# Nanobody mutations at a helical, acidic face of a hemerythrin-like protein

One glutamate stands out on the face of the target studied here. It sits on a helix, and two of the binder's complementarity-determining loops pack against it while the third hydrogen-bonds to it. The target is the hemerythrin-like domain-containing protein from Rhodospirillales, and the binder is a nanobody of 121 residues. Nothing was tested at the bench: the structures and the effects on binding are all model predictions.

Target sequence: MIEINFPPLDSDHRFLMAMLDELARAAREGADANLLEDQSLEVTASLESHFAKEERMLEECLDAKRGQHMARHAELLDSMSAMNGAVLSALGPVGAYERVMSFANELALEVAAFDLEAAPGILALQKS

Starting nanobody sequence: QVQLVESGGGLVQAGGSLRLSCAASGYTSGIIFTGWFRQAPGKEREGVAAMYTKSGSTLYADSVKGRFTISRDKGKNTVYLQMDSLKPEDTATYYCAASVRSPGGRSQMQWGQGTQVTVSS

Here is the predicted structure of the unmutated complex.
Amino acid sequence: MIEINFPPLDSDHRFLMAMLDELARAAREGADANLLEDQSLEVTASLESHFAKEERMLEECLDAKRGQHMARHAELLDSMSAMNGAVLSALGPVGAYERVMSFANELALEVAAFDLEAAPGILALQKS
Amino acid sequence: QVQLVESGGGLVQAGGSLRLSCAASGYTSGIIFTGWFRQAPGKEREGVAAMYTKSGSTLYADSVKGRFTISRDKGKNTVYLQMDSLKPEDTATYYCAASVRSPGGRSQMQWGQGTQVTVSS
């Protein structure tokens, strides 16, 4: 019998995507650099918290690819941090929107990779 | 240093309503983001609703969209969560949290102590 009992981070992912959608919307509407800075800062902080949870789970299950996931997390955090208010303002509304949505897509790909690669190890720990 | 005090939790029947309040004091000029998070027993803490201080822009978890409304008191450092059409799965401890600007271009989350919301069938 298969038990599906651990999407503990689905709500984090959905909330992060909502935050990225809001950042993209604000950029598209021409929000000033200070407003975009505050929103970018909060996305970065939320992403750091989310990745810390994932990395804790990877370590607990001794996931063989945890180094790869941690490297991808660091790259995504660098990319997110680079989308500060000054950069987004300089790109203009359309360019900033596209930059934020491109990042959101990259994040979604890493979340999917984590789910596929980490789920067997997490399930095995629950059965031991 | 920011202090957050939640109030308004309690027991309510399914379909009912509650209004949570979060009063902030201290270094409130540094708050960039205020929100509500919840945690049910055995689950990770999850975001429910949030508001950016400068823009007033709001965010909601999909599970509460259309039922919960975040708002704030003009002229006071108080943020509210109006919870309508409550369901048993909304049962959780609800925490107020504020993201506060810190040195070095970073922010830190400050948390309230939490208030219990219990929705009976």

Residues are numbered sequentially along each chain, so nanobody positions do not follow an antibody numbering scheme. The glutamate is target Glu42. In the starting design it met Phe33 of CDR1, Tyr52 of CDR2 and Ser99 of CDR3. More acids lie nearby on the target (Glu22, Glu37, Asp38), interspersed with hydrophobic residues such as Phe15, Met19 and Leu41. Nanobody Lys54 and Arg101 both formed salt bridges with Asp38, while Ile32 packed on Asp38 and Leu41, and Leu59 packed on Phe15, Ala18 and Met19.

Each round changed the current template, which was replaced only when a variant was predicted to bind more strongly. All mutations are in the nanobody.

## 1. Tyr52→Asn

Round 1 made the mutation Tyr52→Asn in CDR2 of the starting design, and predicted binding was much weaker. The template was kept. Tyr52 had packed on target Glu22, Gln39 and Glu42. With asparagine the model gave no trustworthy placement, so no replacement contacts can be read. A likely reason is size: asparagine is polar but far smaller than tyrosine, and has no ring to cover these residues.

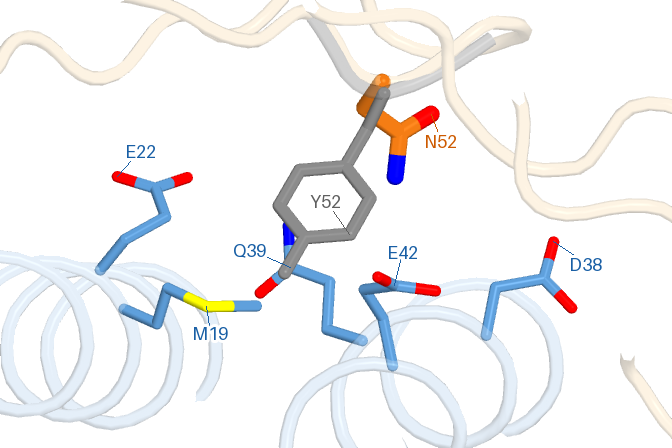
Tyr52→Asn laid onto the earlier design's pose, with the old side chain gray, the new one orange and target residues, including Glu22, Gln39 and Glu42, blue. Each close-up shows one of several predicted models, with close polar atoms joined by dashes; the description keeps to bonds found in a majority of the models.

## 2. Lys54→Arg

Round 2 made the mutation Lys54→Arg, also in CDR2, and predicted binding was stronger. Arg54 was carried forward into the template. Lysine had packed on target Asp38 and formed a salt bridge with it. Arginine kept the salt bridge and packed on Asn34 and Leu35 instead. The gain may come from arginine's larger side chain, which holds the same positive charge while covering more of the neighboring surface.

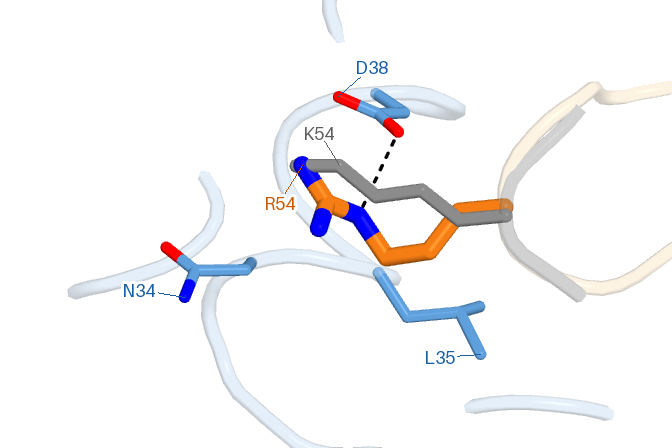
Lys54→Arg beside target Asn34, Leu35 and Asp38.

## 3. Tyr52→Met

Round 3 returned to CDR2 with the mutation Tyr52→Met, and predicted binding was much weaker. The template stayed as it was. There, Tyr52 packed on target Gln39 and Glu42; the methionine variant had no reliable modelled pose to compare. Methionine is long and hydrophobic, but it lacks both the aromatic ring and the hydroxyl, which probably suits it poorly to two polar neighbors.

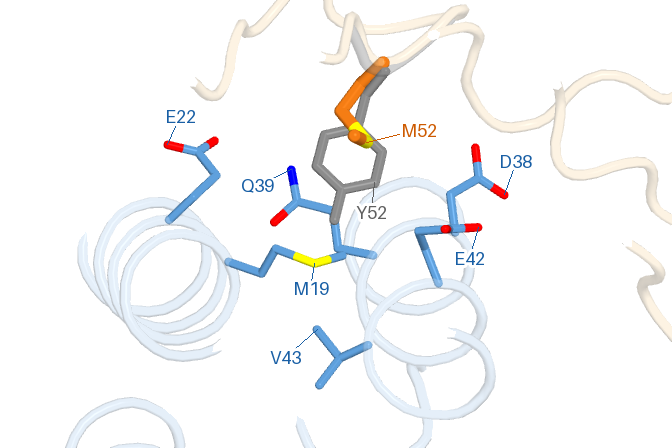
Tyr52→Met laid onto the earlier design's pose, near target Gln39 and Glu42.

## 4. Tyr52→His

In round 4 the mutation was Tyr52→His, and predicted binding was again much weaker, so the template did not change. The packing on target Gln39 and Glu42 could not be traced in the variant, whose placement was uncertain. Histidine does have an aromatic ring, so aromaticity alone appears not to be enough here. Its ring is smaller than tyrosine's and has no hydroxyl, which may be the difference that matters.

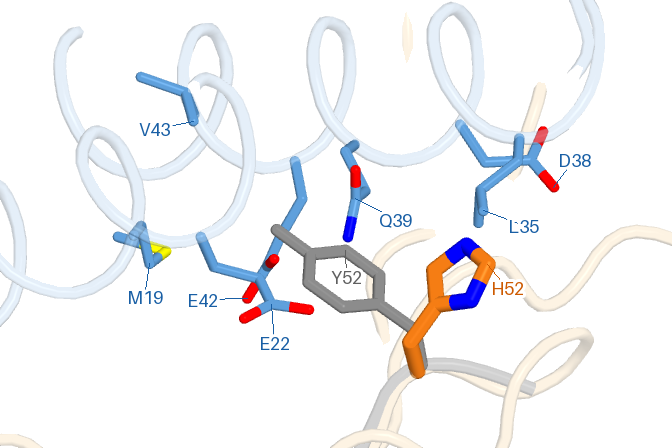
Tyr52→His in the region of target Gln39 and Glu42.

## 5. Ile32→Val

Round 5 moved to CDR1 with the mutation Ile32→Val. Predicted binding was much weaker, and isoleucine was retained. Ile32 packed on target Asp38 and Leu41, and no dependable pose emerged for valine. The two side chains are alike in shape and character, valine being one carbon smaller. The lost bulk against Leu41 could contribute, but so large an effect from so small a change is not fully explained by the contacts.

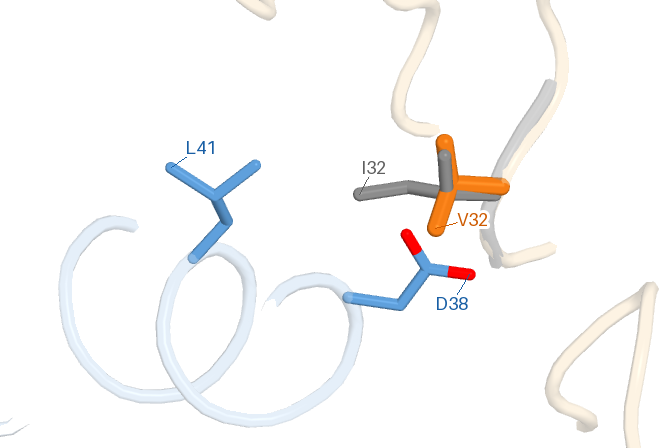
Ile32→Val laid onto the earlier design's pose, near target Asp38 and Leu41.

## 6. Ile32→Thr + Leu59→Phe

Round 6 combined Ile32→Thr in CDR1 with Leu59→Phe in CDR2, and predicted binding was much weaker. Neither mutation was kept. Ile32 packed on target Asp38 and Leu41, while Leu59 packed on Phe15, Ala18, Met19 and Glu22. The model could not settle on a pose for the pair. Threonine is smaller and more polar than isoleucine, a plausible handicap beside Leu41. Phenylalanine at position 59 was never tried by itself, so its own effect is unknown.

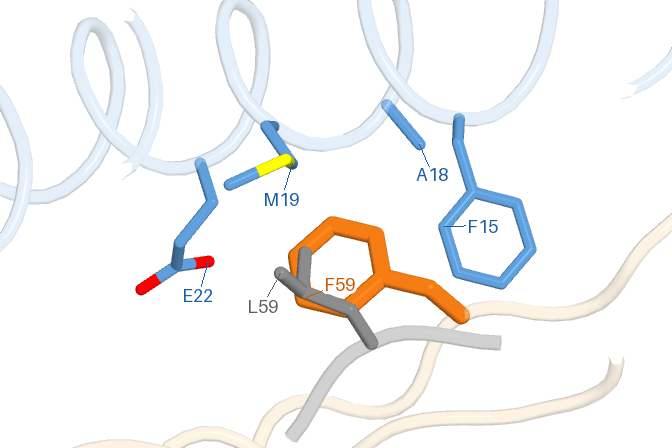
Leu59→Phe, one of the two mutations, near target Phe15, Ala18, Met19 and Glu22.

## 7. Tyr52→Leu + Ser99→Tyr

Round 7 paired Tyr52→Leu in CDR2 with Ser99→Tyr in CDR3. Predicted binding was much weaker, and the template was unchanged. Both original residues met target Glu42, Tyr52 by packing and Ser99 through a hydrogen bond; Tyr52 also packed on Gln39. No firm pose showed what replaced them. Leucine cannot offer the ring or the hydroxyl of tyrosine, which may account for part of the loss, but the round cannot divide the blame between the two positions.

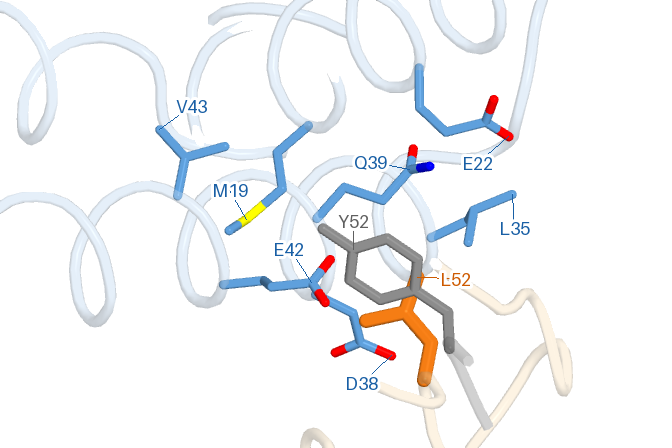
Tyr52→Leu, one of the two mutations, near target Gln39 and Glu42.

## 8. Ser107→Ala

Round 8 made the mutation Ser107→Ala in CDR3, and predicted binding was stronger. Ala107 joined Arg54 in the template. The listed contacts hardly explain this, since both serine and alanine only grazed target Leu41 and Ala45. One possible reason is polarity: removing a hydroxyl leaves a plain methyl group facing two hydrophobic residues.

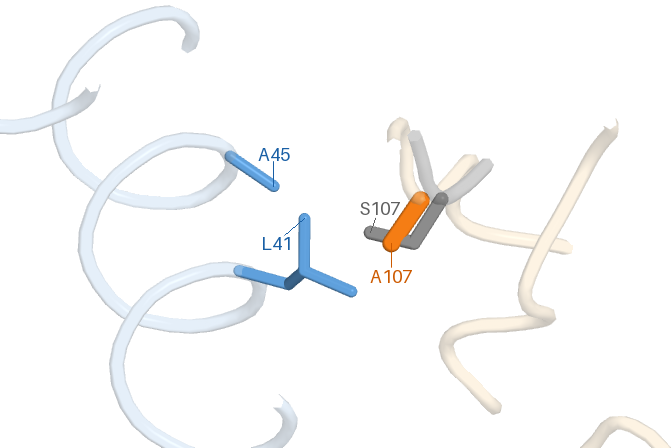
Ser107→Ala beside target Leu41 and Ala45.

## 9. Ser99→Leu

Round 9 made the mutation Ser99→Leu in CDR3. Predicted binding was much weaker, and serine stayed in the template. Ser99 hydrogen-bonded to target Glu42, and the leucine variant yielded no pose firm enough to interpret. Leucine's side chain cannot form hydrogen bonds, so the acid probably lost a polar partner without gaining another.

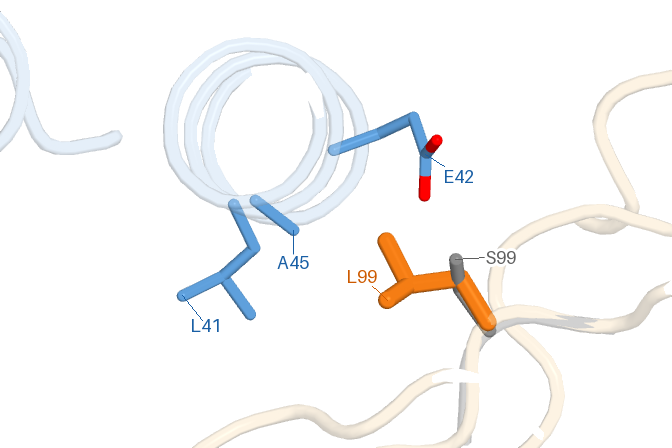
Ser99→Leu laid onto the earlier design's pose, near target Leu41, Glu42 and Ala45.

## 10. Ser99→Leu + Met109→Arg

Round 10 combined Ser99→Leu with Met109→Arg, both in CDR3, and predicted binding was stronger. Both mutations entered the template. Leu99 packed on target Leu41, Glu42 and Ala45. Met109 had merely brushed Glu42, whereas Arg109 formed a salt bridge with it. Nanobody Arg101 also gained a salt bridge with Glu37 and packing on Glu37 and Leu41. Since leucine alone had fared badly, a fair inference is that Arg109 supplied the charged partner Glu42 needed. Arg109 was not tested with Ser99, so its separate contribution remains open.

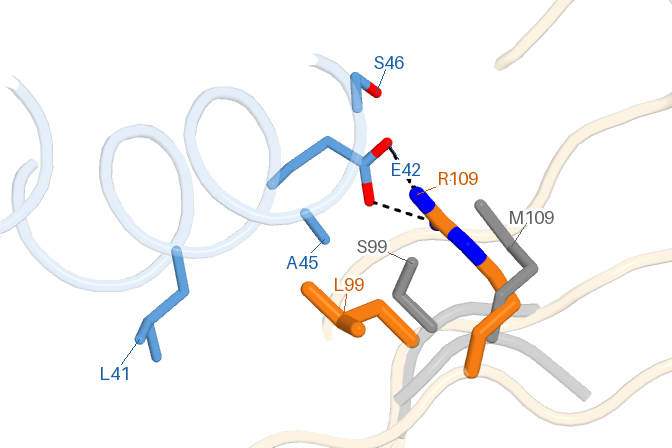
Ser99→Leu + Met109→Arg near target Leu41, Glu42, Ala45 and Ser46.

## 11. Phe33→Glu

Round 11 made the mutation Phe33→Glu in CDR1, and predicted binding was weaker. Phenylalanine was retained. Phe33 packed on target Glu42; the new glutamate still did, but put a second negative charge next to the first. Repulsion between them is the likely cause. Tyr52 gained a hydrogen bond to Glu42, yet other contacts disappeared: Glu44 on Leu9, Ser57 with Glu22, and Leu99 on Ala45.

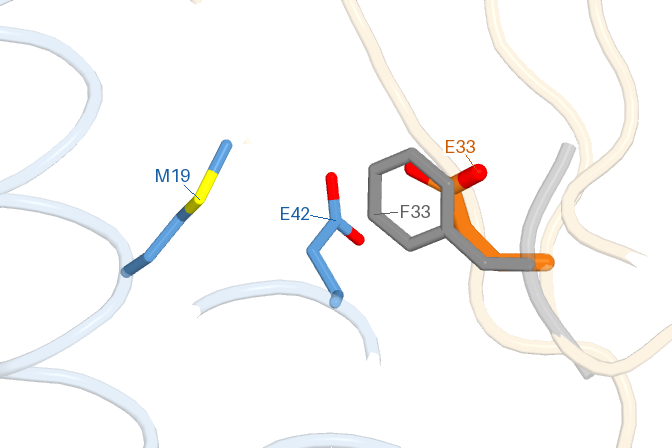
Phe33→Glu near target Met19 and Glu42.

## 12. Gly30→Asp

Round 12 made the mutation Gly30→Asp in CDR1, and predicted binding was essentially unchanged, so the template stood. Neither glycine nor aspartate had a steady contact with the target, which fits the flat result. Elsewhere, nanobody Arg101 lost its salt bridge with Glu37 and its packing on Glu37 and Leu41. The contacts do not show why that loss carried no predicted cost.

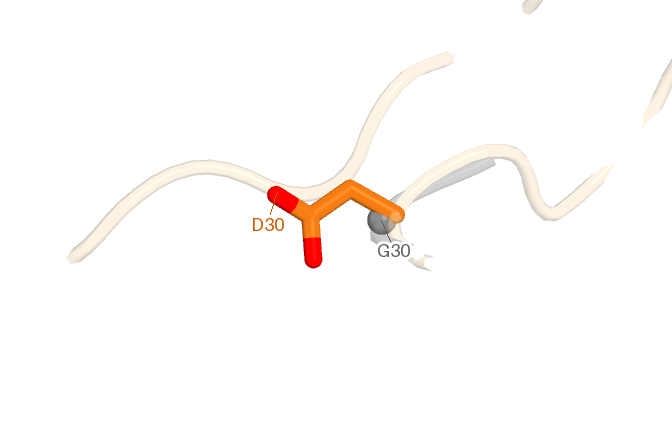
Gly30→Asp, with no target residue close enough to be drawn.

## 13. Tyr52→Arg

Round 13 made the mutation Tyr52→Arg in CDR2, and predicted binding was much weaker. Tyrosine remained. This variant did show its contacts: Arg52 formed salt bridges with target Glu22 and Glu42, but the packing on Gln39 was gone. Framework contacts vanished too, Glu44 from Leu9 and Glu46 from Ser11. Opposite charge therefore did not make up for the missing tyrosine, perhaps because arginine has no aromatic ring.

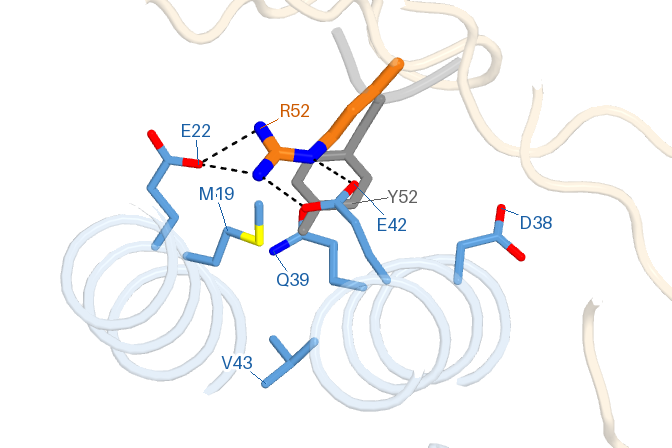
Tyr52→Arg near target Glu22, Gln39 and Glu42.

## 14. Phe33→Ala + Arg109→Phe

Round 14 combined Phe33→Ala in CDR1 with Arg109→Phe in CDR3, and predicted binding was weaker. The template kept both original residues. Ala33 scarcely reached target Glu42, while Phe109 packed on Ala45 and gave up the salt bridge with Glu42. Leu99 lost Ala45 and Arg101 lost Glu37, though Leu59 gained packing on Glu22. Less bulk at 33 and no charge at 109 both left Glu42 less well met, a likely cause, but the two effects cannot be separated.

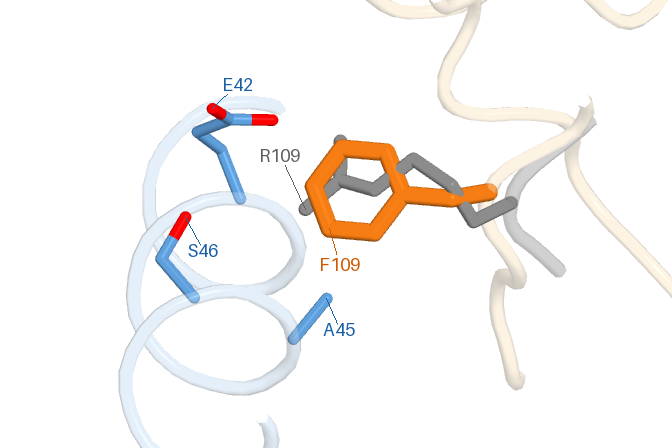
Arg109→Phe, one of the two mutations, near target Glu42, Ala45 and Ser46.

## 15. Arg101→Lys

Round 15 made the mutation Arg101→Lys in CDR3, and predicted binding was about the same. Arginine stayed in the template. Arg101 had a salt bridge with target Glu37 and packed on Glu37 and Leu41. Lys101 paired with Asp38 instead and still packed on Leu41. Both side chains are positively charged, and with two acids within reach, either pairing seems to serve equally well.

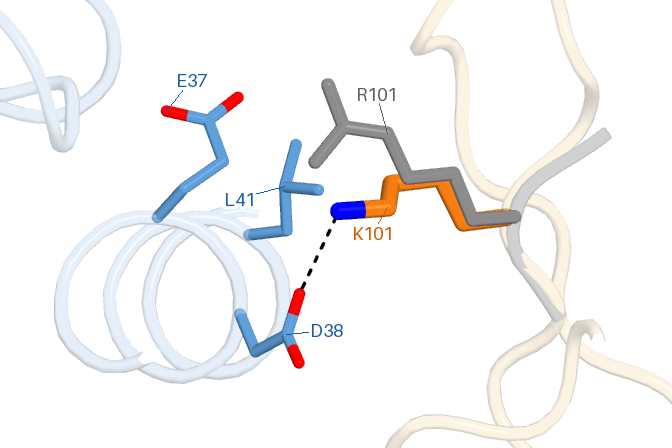
Arg101→Lys near target Glu37, Asp38 and Leu41.

## The best design

The best design was the template set in round 10. It carries Lys54→Arg, Ser99→Leu, Ser107→Ala and Met109→Arg, and its predicted binding is much stronger than that of the starting nanobody.

Final nanobody sequence: QVQLVESGGGLVQAGGSLRLSCAASGYTSGIIFTGWFRQAPGKEREGVAAMYTRSGSTLYADSVKGRFTISRDKGKNTVYLQMDSLKPEDTATYYCAALVRSPGGRAQRQWGQGTQVTVSS

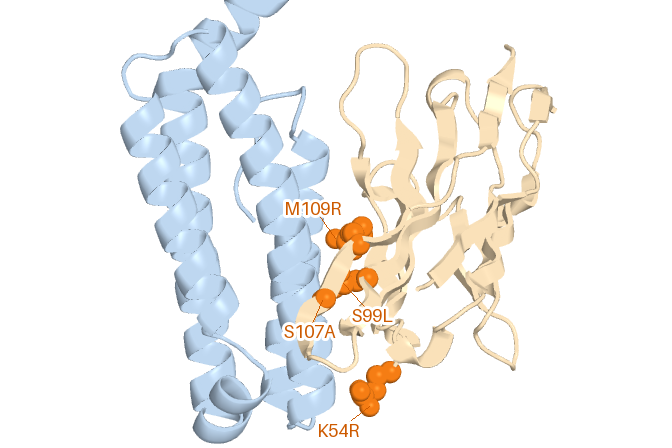
The whole final complex, with the target pale blue, the nanobody pale orange and the side chains that differ from the start shown as orange spheres.

## What this target wants from a binder

The predictions favor a binder that surrounds target Glu42 with an aromatic residue, hydrophobic bulk and positive charge. Position 52 is the strictest: tyrosine should stay, since asparagine, methionine, histidine and arginine each came out much weaker, as did leucine in a pair. Phenylalanine and tryptophan were not tried. At position 32, isoleucine is favored over the slightly smaller valine, and threonine also failed, though only in a pair. Position 33 favors phenylalanine; glutamate there is best avoided, and alanine did poorly alongside a second change.

Positive charge is favored where it meets an acid. Arginine at 54 improved on lysine beside Asp38, and position 101 accepted either arginine or lysine near Glu37 and Asp38. Arginine at 109 is favored together with leucine at 99; leucine without it was predicted to be much weaker. Alanine at 107 is a small change that helped, for reasons the contacts leave unclear. Position 30 offers little leverage, and leucine at 59 is best kept until a replacement is tested alone.

The main things to avoid are added negative charge beside Glu42, the loss of Tyr52, and a hydrophobic residue at 99 that leaves Glu42 without a polar or charged partner.